The target is the chaperone protein DnaJ from Eubacteriales.

Target sequence: MDPYKVLGVSENASTEEIKRAYKNILNEYSRDGKPFSSRPLAEDVLNDANMAYDLLLNGGIYKEIRSYIDNNNISIAESKLNLLDLQNSAEWNYLMGFVYFKKGWFDQGIQHILKSTDLDPDNEEYLDTLDTLRKRSNEIANYYKKTNQNTPPQSGMNLCGGGGNPSGGSSGMC

Starting binder sequence: KKSSRRDELVEELRKVYEKLARIFLSLLRFLGGSSASSESSSLDDIFSSASSNSEAYEAFEAFRRSFGAELARAYFERRRR

Predicted complex (target, then binder):
């Protein structure tokens, strides 16, 4: 998606021009924050506009938060995400999902990743993360199912999908 | 509208999540954990119930760490493309 093209503004547009363009789309395609059904594809237009606006206004902040997550600065990442509090942003939910996973809150991490894929269902990065969750969960389930049936628990889990790596701790989770 | 890929992944993840919850609950019981958590359908609740059993706690912490590491690895690989 090209967020400038979606909002109909130049790449040199000011923050105020971006806000005005977004507000004009809301006024044209929605009433009281909901899609106005008299316009064809109003929901799709509003969803695209919401994502474009979020990217233009908060894209720099999201890149900064991604950097904090990459460097394991989870407390800073969480603080910045909480300050934004953009519960209807796909990217916000996606990054909150990573924060929850790093804090050990598995269920909340999953729910936020799911919400990001609901808000932006064509985002390949979000879908790839959901697929990684599914694949890794299934590998772990199969490992414990096999261990409970036929072998005693092993010291440490080999969770690298390959199944042949005995040094699971040093190789991380692949 | 939602993609068919998204819908398939959500359904498959739901199935695997339920299987994981049952497996970790069984592991908690095997290691002497509370059977009162047997009514939980939440992995986070099951993991919290493991606090009184160090072997169960360590297994669940290894699981939590492995997801964090895998997600970071997958994220880093996608950014390199």

All structures and binding outcomes here are computed predictions, and none has been measured.

What happens when the binder takes the swaps I23V and D44F?

Prediction: The pair is expected to reduce affinity, so the start remains the working design. Binder Asp44, on helix 2, hydrogen-bonds to the backbone of target Phe106 and Asp107. Phenylalanine cannot do so and finds no lasting partner. On helix 1, Val23 keeps target Tyr144 but loses Ala141.

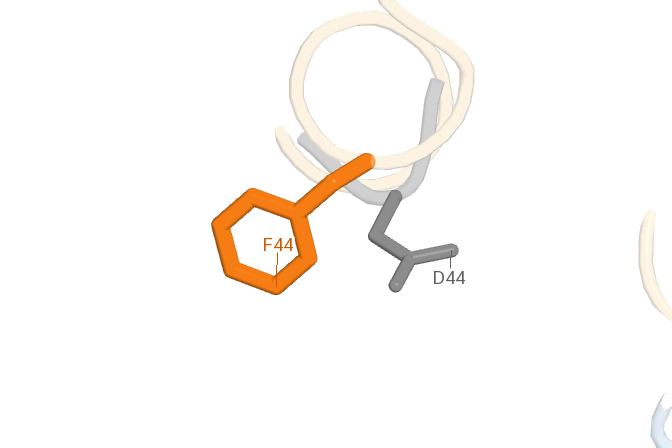
D44F, with the old binder overlaid on the new pose (old side chain gray, new orange); target residues, blue in close-ups, are too distant to be drawn. Here and below, any dashes link polar atoms that lie close in one sampled model; the discussion ignores those that don't recur across predictions.

What if I23V comes with F30R instead?

Prediction: This variant scores above the start and becomes the working design. Binder Val23 rests against target Ala141, Tyr144 and Lys145. Farther along helix 1, Phe30 had no stable contact, whereas Arg30 hydrogen-bonds to the backbone of target Asn148 and Thr151. Since valine is acceptable here, D44F probably caused the earlier setback.

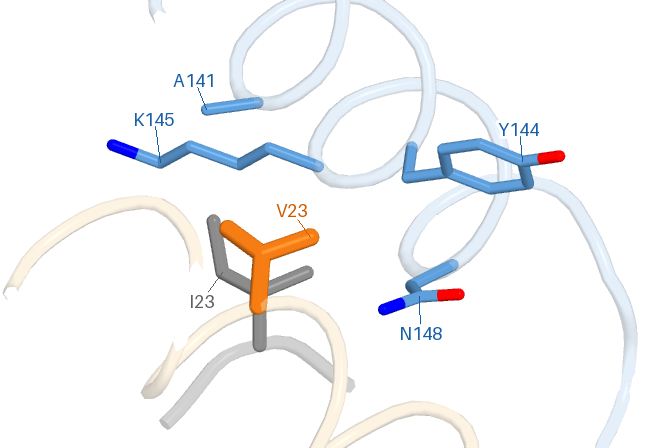
I23V beside target Ala141, Tyr144, Lys145 and Asn148.

How does the binder respond to R5E, F24Q and R73D?

Prediction: Binding is predicted to be severely impaired, and the swaps are dropped. No reliable pose emerges, so only the old contacts offer clues. Binder Arg5 paired with target Asp128, which could repel glutamate, and Phe24 covered target Ile140 and Tyr144, a greasy surface less suited to glutamine. Binder Arg73 had no regular partner.

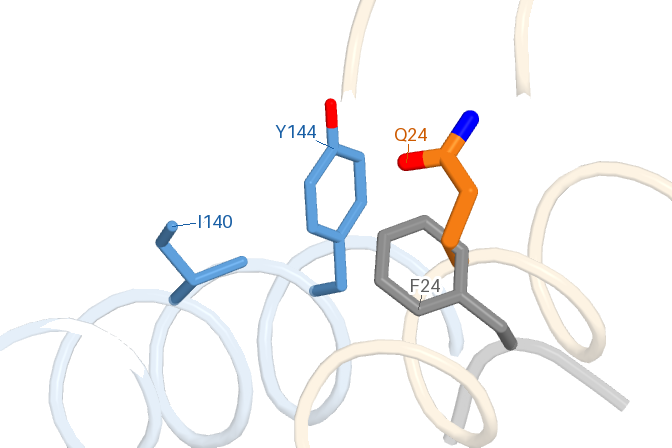
F24Q overlaid on the earlier pose, with target Ile140 and Tyr144.

What do E12Q, S26V and Y75R do together?

Prediction: They are expected to enhance affinity, and all enter the working design. Binder Gln12 trades a salt bridge with target Arg134 for a hydrogen bond, and Val26 reaches target Asn148, which serine did not. On helix 3, Tyr75 lay against target Asp128, Thr129 and Thr132. Arg75 instead forms salt bridges with target Asp70 and Glu125 and leans on Phe98. That pairing may outweigh the like charge of nearby target Arg66, though no swap is tested alone.

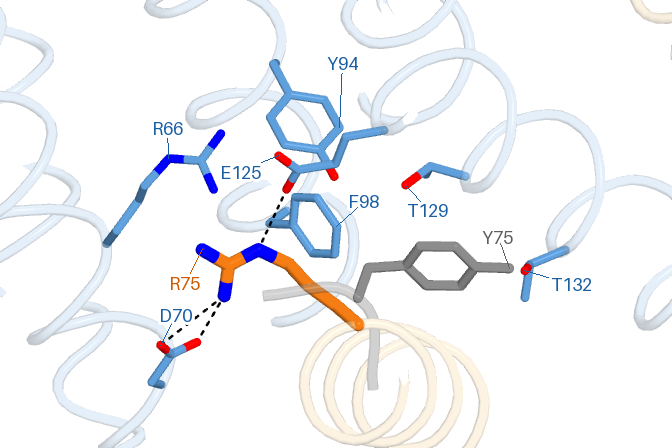
Y75R among target Arg66, Asp70, Phe98, Glu125, Thr129 and Thr132.

Where do L20N, F24M and F63L lead?

Prediction: The variant scores far below the working design and is set aside, with no dependable pose. Binder Leu20 and Phe63 both covered target Phe106 and Ile140, while Phe24 met target Tyr144. Adding a polar asparagine and removing aromatic rings plausibly disrupts this hydrophobic cluster.

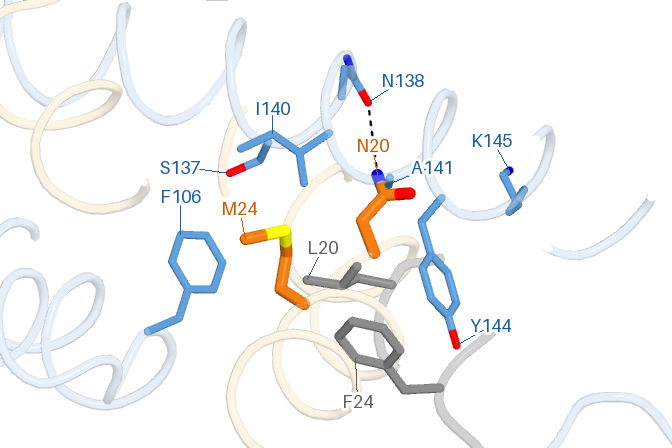
L20N and F24M near target Phe106, Ile140, Ala141 and Tyr144.

Binder Asp44 lies near the like charge of target Asp107, so what does D44N do?

Prediction: It is predicted to impair binding, and aspartate stays. Binder Asn44 still touches target Trp105 and Asp107, but its side chain loses the hydrogen bond to the Asp107 backbone. A carboxylate accepts bonds from backbone NH groups well, which may matter more than the repulsion.

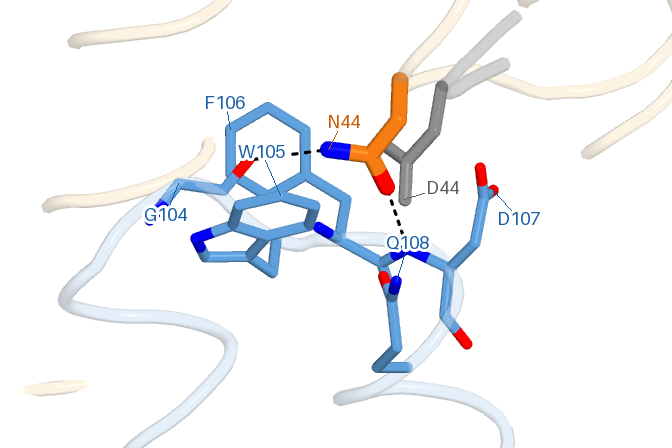
D44N beside target Trp105, Phe106 and Asp107.

How do K2G, V16A and L71A fare?

Prediction: Affinity is expected to fall, and none is kept. Near the binder's N-terminus, Lys2 only grazed target Pro121, while the Gly2 backbone bonds to target Asp122. Binder Ala16 gives up target Ser137 and Asn138 for Arg134. Binder Leu71 filled a pocket of target Phe98, Phe101, Thr132 and Leu133, of which alanine reaches only Phe98. The lost packing is a likely cost.

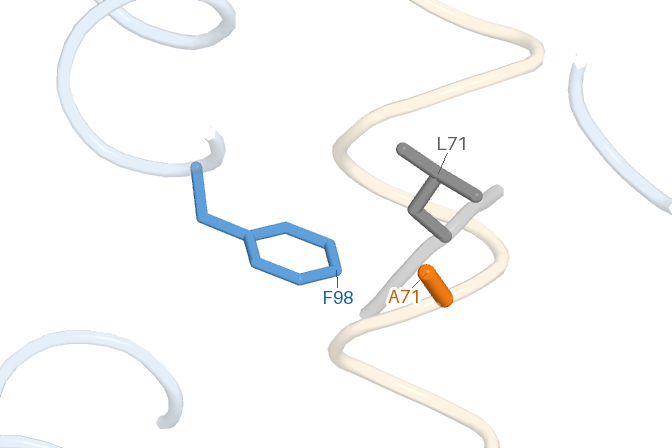
L71A with target Phe98, the old binder overlaid on the new pose.

What is the effect of R5K?

Prediction: The variant scores about level with the working design, which keeps arginine. Binder Arg5 lay on target Leu127 and formed a salt bridge with Asp128, while lysine merely brushes Leu127. That bridge appears dispensable, at least while the position stays positive.

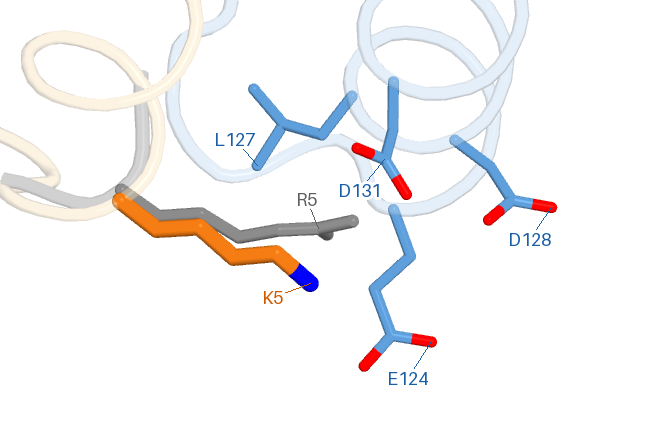
R5K near target Glu124, Leu127, Asp128 and Asp131.

What follows from L27Y, D44E and F67K?

Prediction: A large drop in affinity is expected, and the swaps are discarded. The binder shifts on the target. Its Tyr27 adds target Thr147 to the existing Tyr144 contact, but the longer Glu44 loses aspartate's backbone bonds. Binder Phe67 nestled among target Phe101, Phe106, Leu133, Arg136 and Ile140, whereas Lys67 holds nothing. A positive charge probably fits poorly on this mostly nonpolar patch.

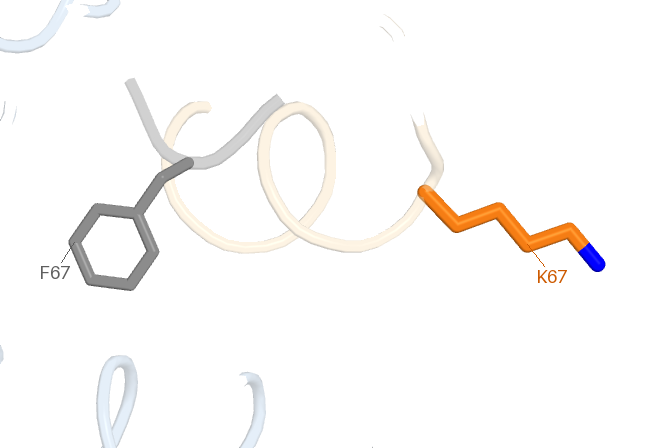
F67K, with the old binder overlaid on the new pose and no target residue close enough to draw.

What about F63Q alone?

Prediction: It scores far below the working design and is not adopted. Binder Phe63, on helix 3, covered target Phe106 and Ile140. Glutamine leaves both and hydrogen-bonds to target Tyr144 in an altered pose, where binder Phe67 also loses target Phe101 and Leu133. The ring seems to anchor this helix.

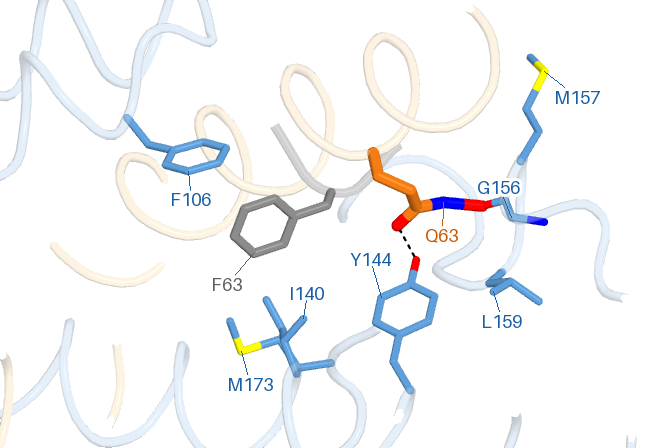
F63Q with target Phe106, Ile140 and Tyr144.

How does V23W change things?

Prediction: Tryptophan is predicted to impair binding, so valine remains. Binder Val23 fitted against target Ala141, Tyr144 and Lys145, but Trp23 keeps only Tyr144. The pose moves, and binder Lys19 loses its hydrogen bonds to target Asn138 and Asn142. The large ring is probably too bulky here.

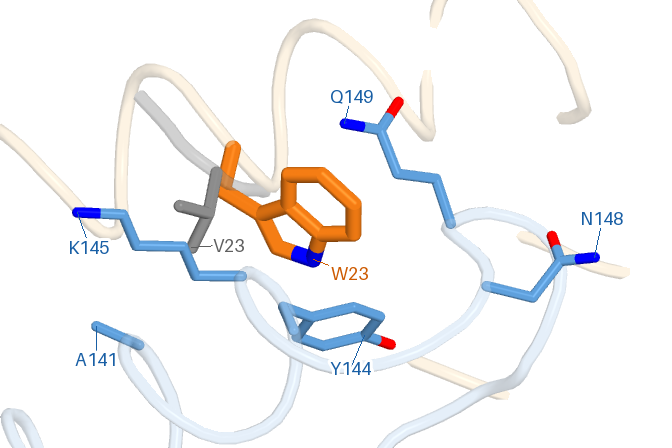
V23W beside target Ala141, Tyr144, Lys145 and Asn148.

What comes of R64A with E70H?

Prediction: Together they are expected to reduce affinity sharply, and neither is retained. Binder Arg64 hydrogen-bonded to the backbone of target Gly104, while alanine just touches target Phe106. Binder His70 meets target Arg136 as glutamate did, but without the complementary charge. The binder is displaced, and either swap could be responsible.

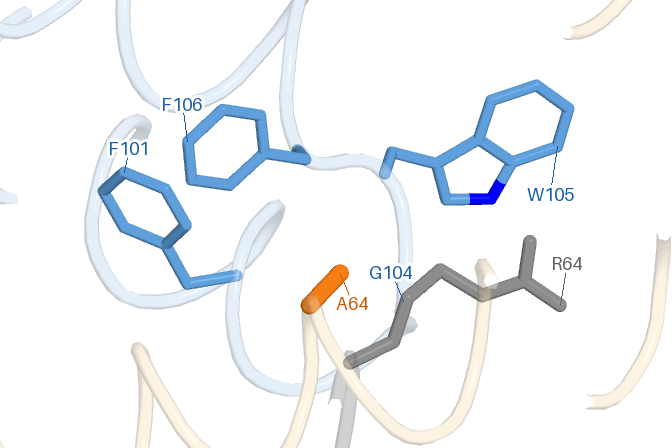
R64A near target Phe101, Gly104, Trp105 and Phe106.

What does the charge reversal R6E do?

Prediction: It is predicted to impair binding severely, leaving no credible pose, so arginine stays. Early in helix 1, binder Arg6 hydrogen-bonded to target Thr117 and the Leu114 backbone, and lay along Asp118 and Leu127. Glutamate cannot donate those bonds and would likely be repelled by target Asp118.

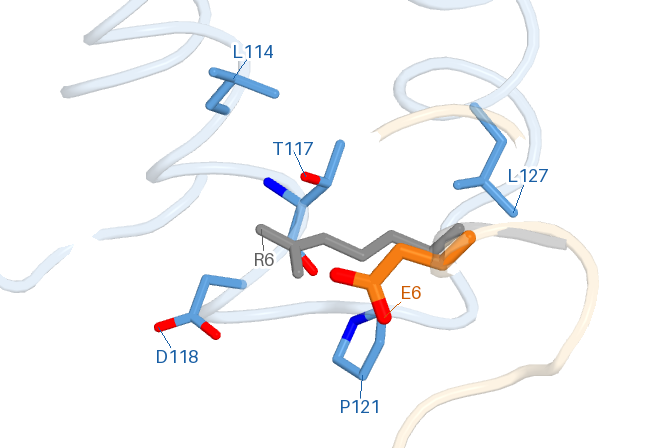
R6E with target Leu114, Thr117, Asp118 and Leu127.

How does L71F compare?

Prediction: It scores below the working design and is left behind. Binder Phe71 keeps leucine's contacts with target Phe98, Thr132 and Leu133 but loses Phe101. With the earlier alanine variant, this suggests a pocket that prefers leucine's size and shape.

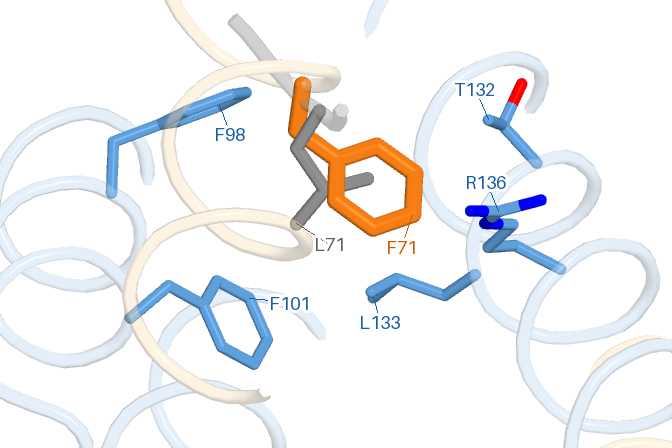
L71F among target Phe98, Phe101, Thr132 and Leu133.

What happens with V23E, F24V and E55W?

Prediction: Affinity is expected to drop steeply, and the working design is unchanged. Binder Glu23 gains a side-chain hydrogen bond to target Asn148 but abandons Ala141 and Tyr144. Binder Val24 still meets Tyr144, with a smaller side chain. Binder Glu55 hardly reached target Ser155, and Trp55 finds no partner. Thinner nonpolar cover around target Tyr144 may explain the loss.

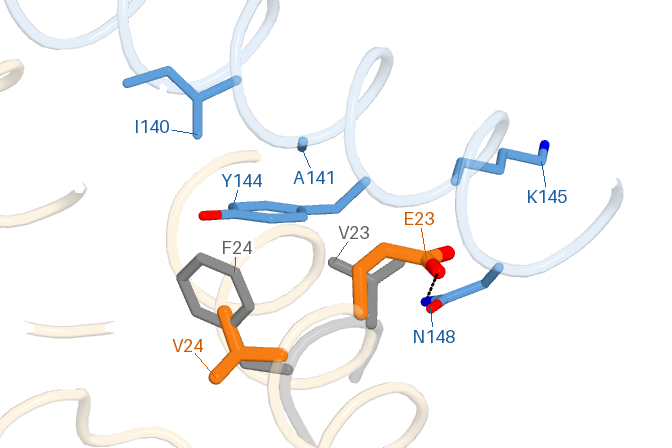
V23E and F24V near target Ala141, Tyr144, Lys145 and Asn148.

And what does F67I do?

Prediction: Isoleucine is predicted to improve binding and joins the working design. Binder Ile67 keeps target Phe101, Phe106 and Arg136 while releasing Leu133 and Ile140, and neighboring binder Ser66 gains a hydrogen bond to Arg136. A compact hydrophobic residue may let helix 3 settle better, though the contacts do not fully explain the gain.

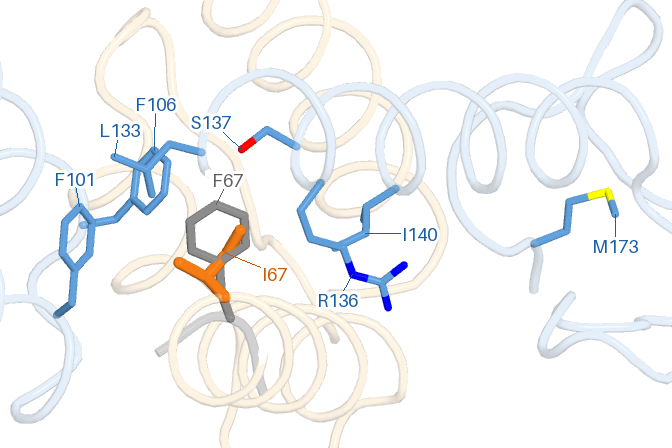
F67I among target Phe101, Phe106, Leu133, Arg136 and Ile140.

How do R5M and R30K perform?

Prediction: The pair scores below the working design and is not carried forward. Binder Arg5 here forms salt bridges with target Glu124 and Asp128, while neutral methionine only skims Leu127. Binder Arg30 touched target Thr151, whereas lysine bonds to the target Asn148 backbone. Losing the charge at position 5 may matter, but the effects are not separated.

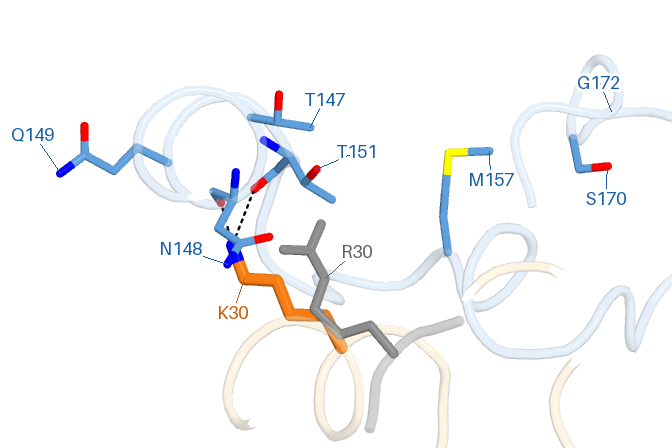
R30K near target Asn148 and Thr151.

The best design overall carries E12Q, I23V, S26V, F30R, F67I and Y75R. It scores far above the start and has a confidently predicted interface.

Final binder sequence: KKSSRRDELVEQLRKVYEKLARVFLVLLRRLGGSSASSESSSLDDIFSSASSNSEAYEAFEAFRRSIGAELARARFERRRR

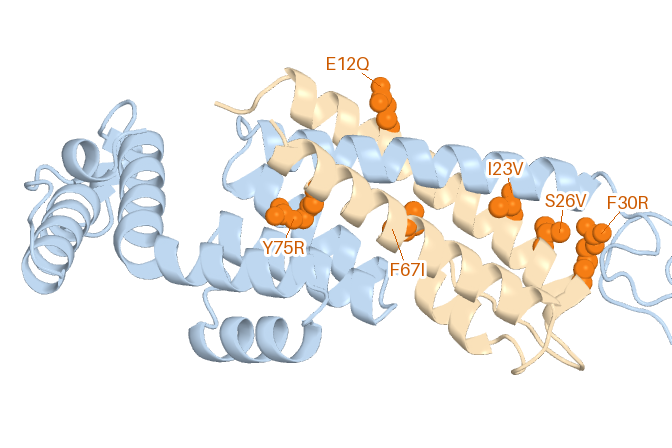
The final complex, with the target pale blue, the binder pale orange and side chains changed from the start as orange spheres.

For this target, the predictions favor a hydrophobic center with well-fitted side chains. Binder Phe63 covers target Phe106 and Ile140, Ile67 and Leu71 meet target Phe101, and Val23 and Phe24 rest on target Tyr144. The evidence for binder Phe24 and nearby Leu20 comes only from combined swaps.

Around that center, they favor binder Arg6 against target Thr117 and Asp118, Asp44 on the backbone of target Phe106 and Asp107, and arginine or lysine at binder position 5. Binder Arg75, facing target Asp70 and Glu125, belongs to a favorable combination, as do Gln12, Val26 and Arg30, while Arg64 and Glu70 are best kept as a pair.

They disfavor polar or charged residues in the hydrophobic center, large rings at binder positions 23 and 71, an acid at position 6, and even close substitutes for binder Asp44.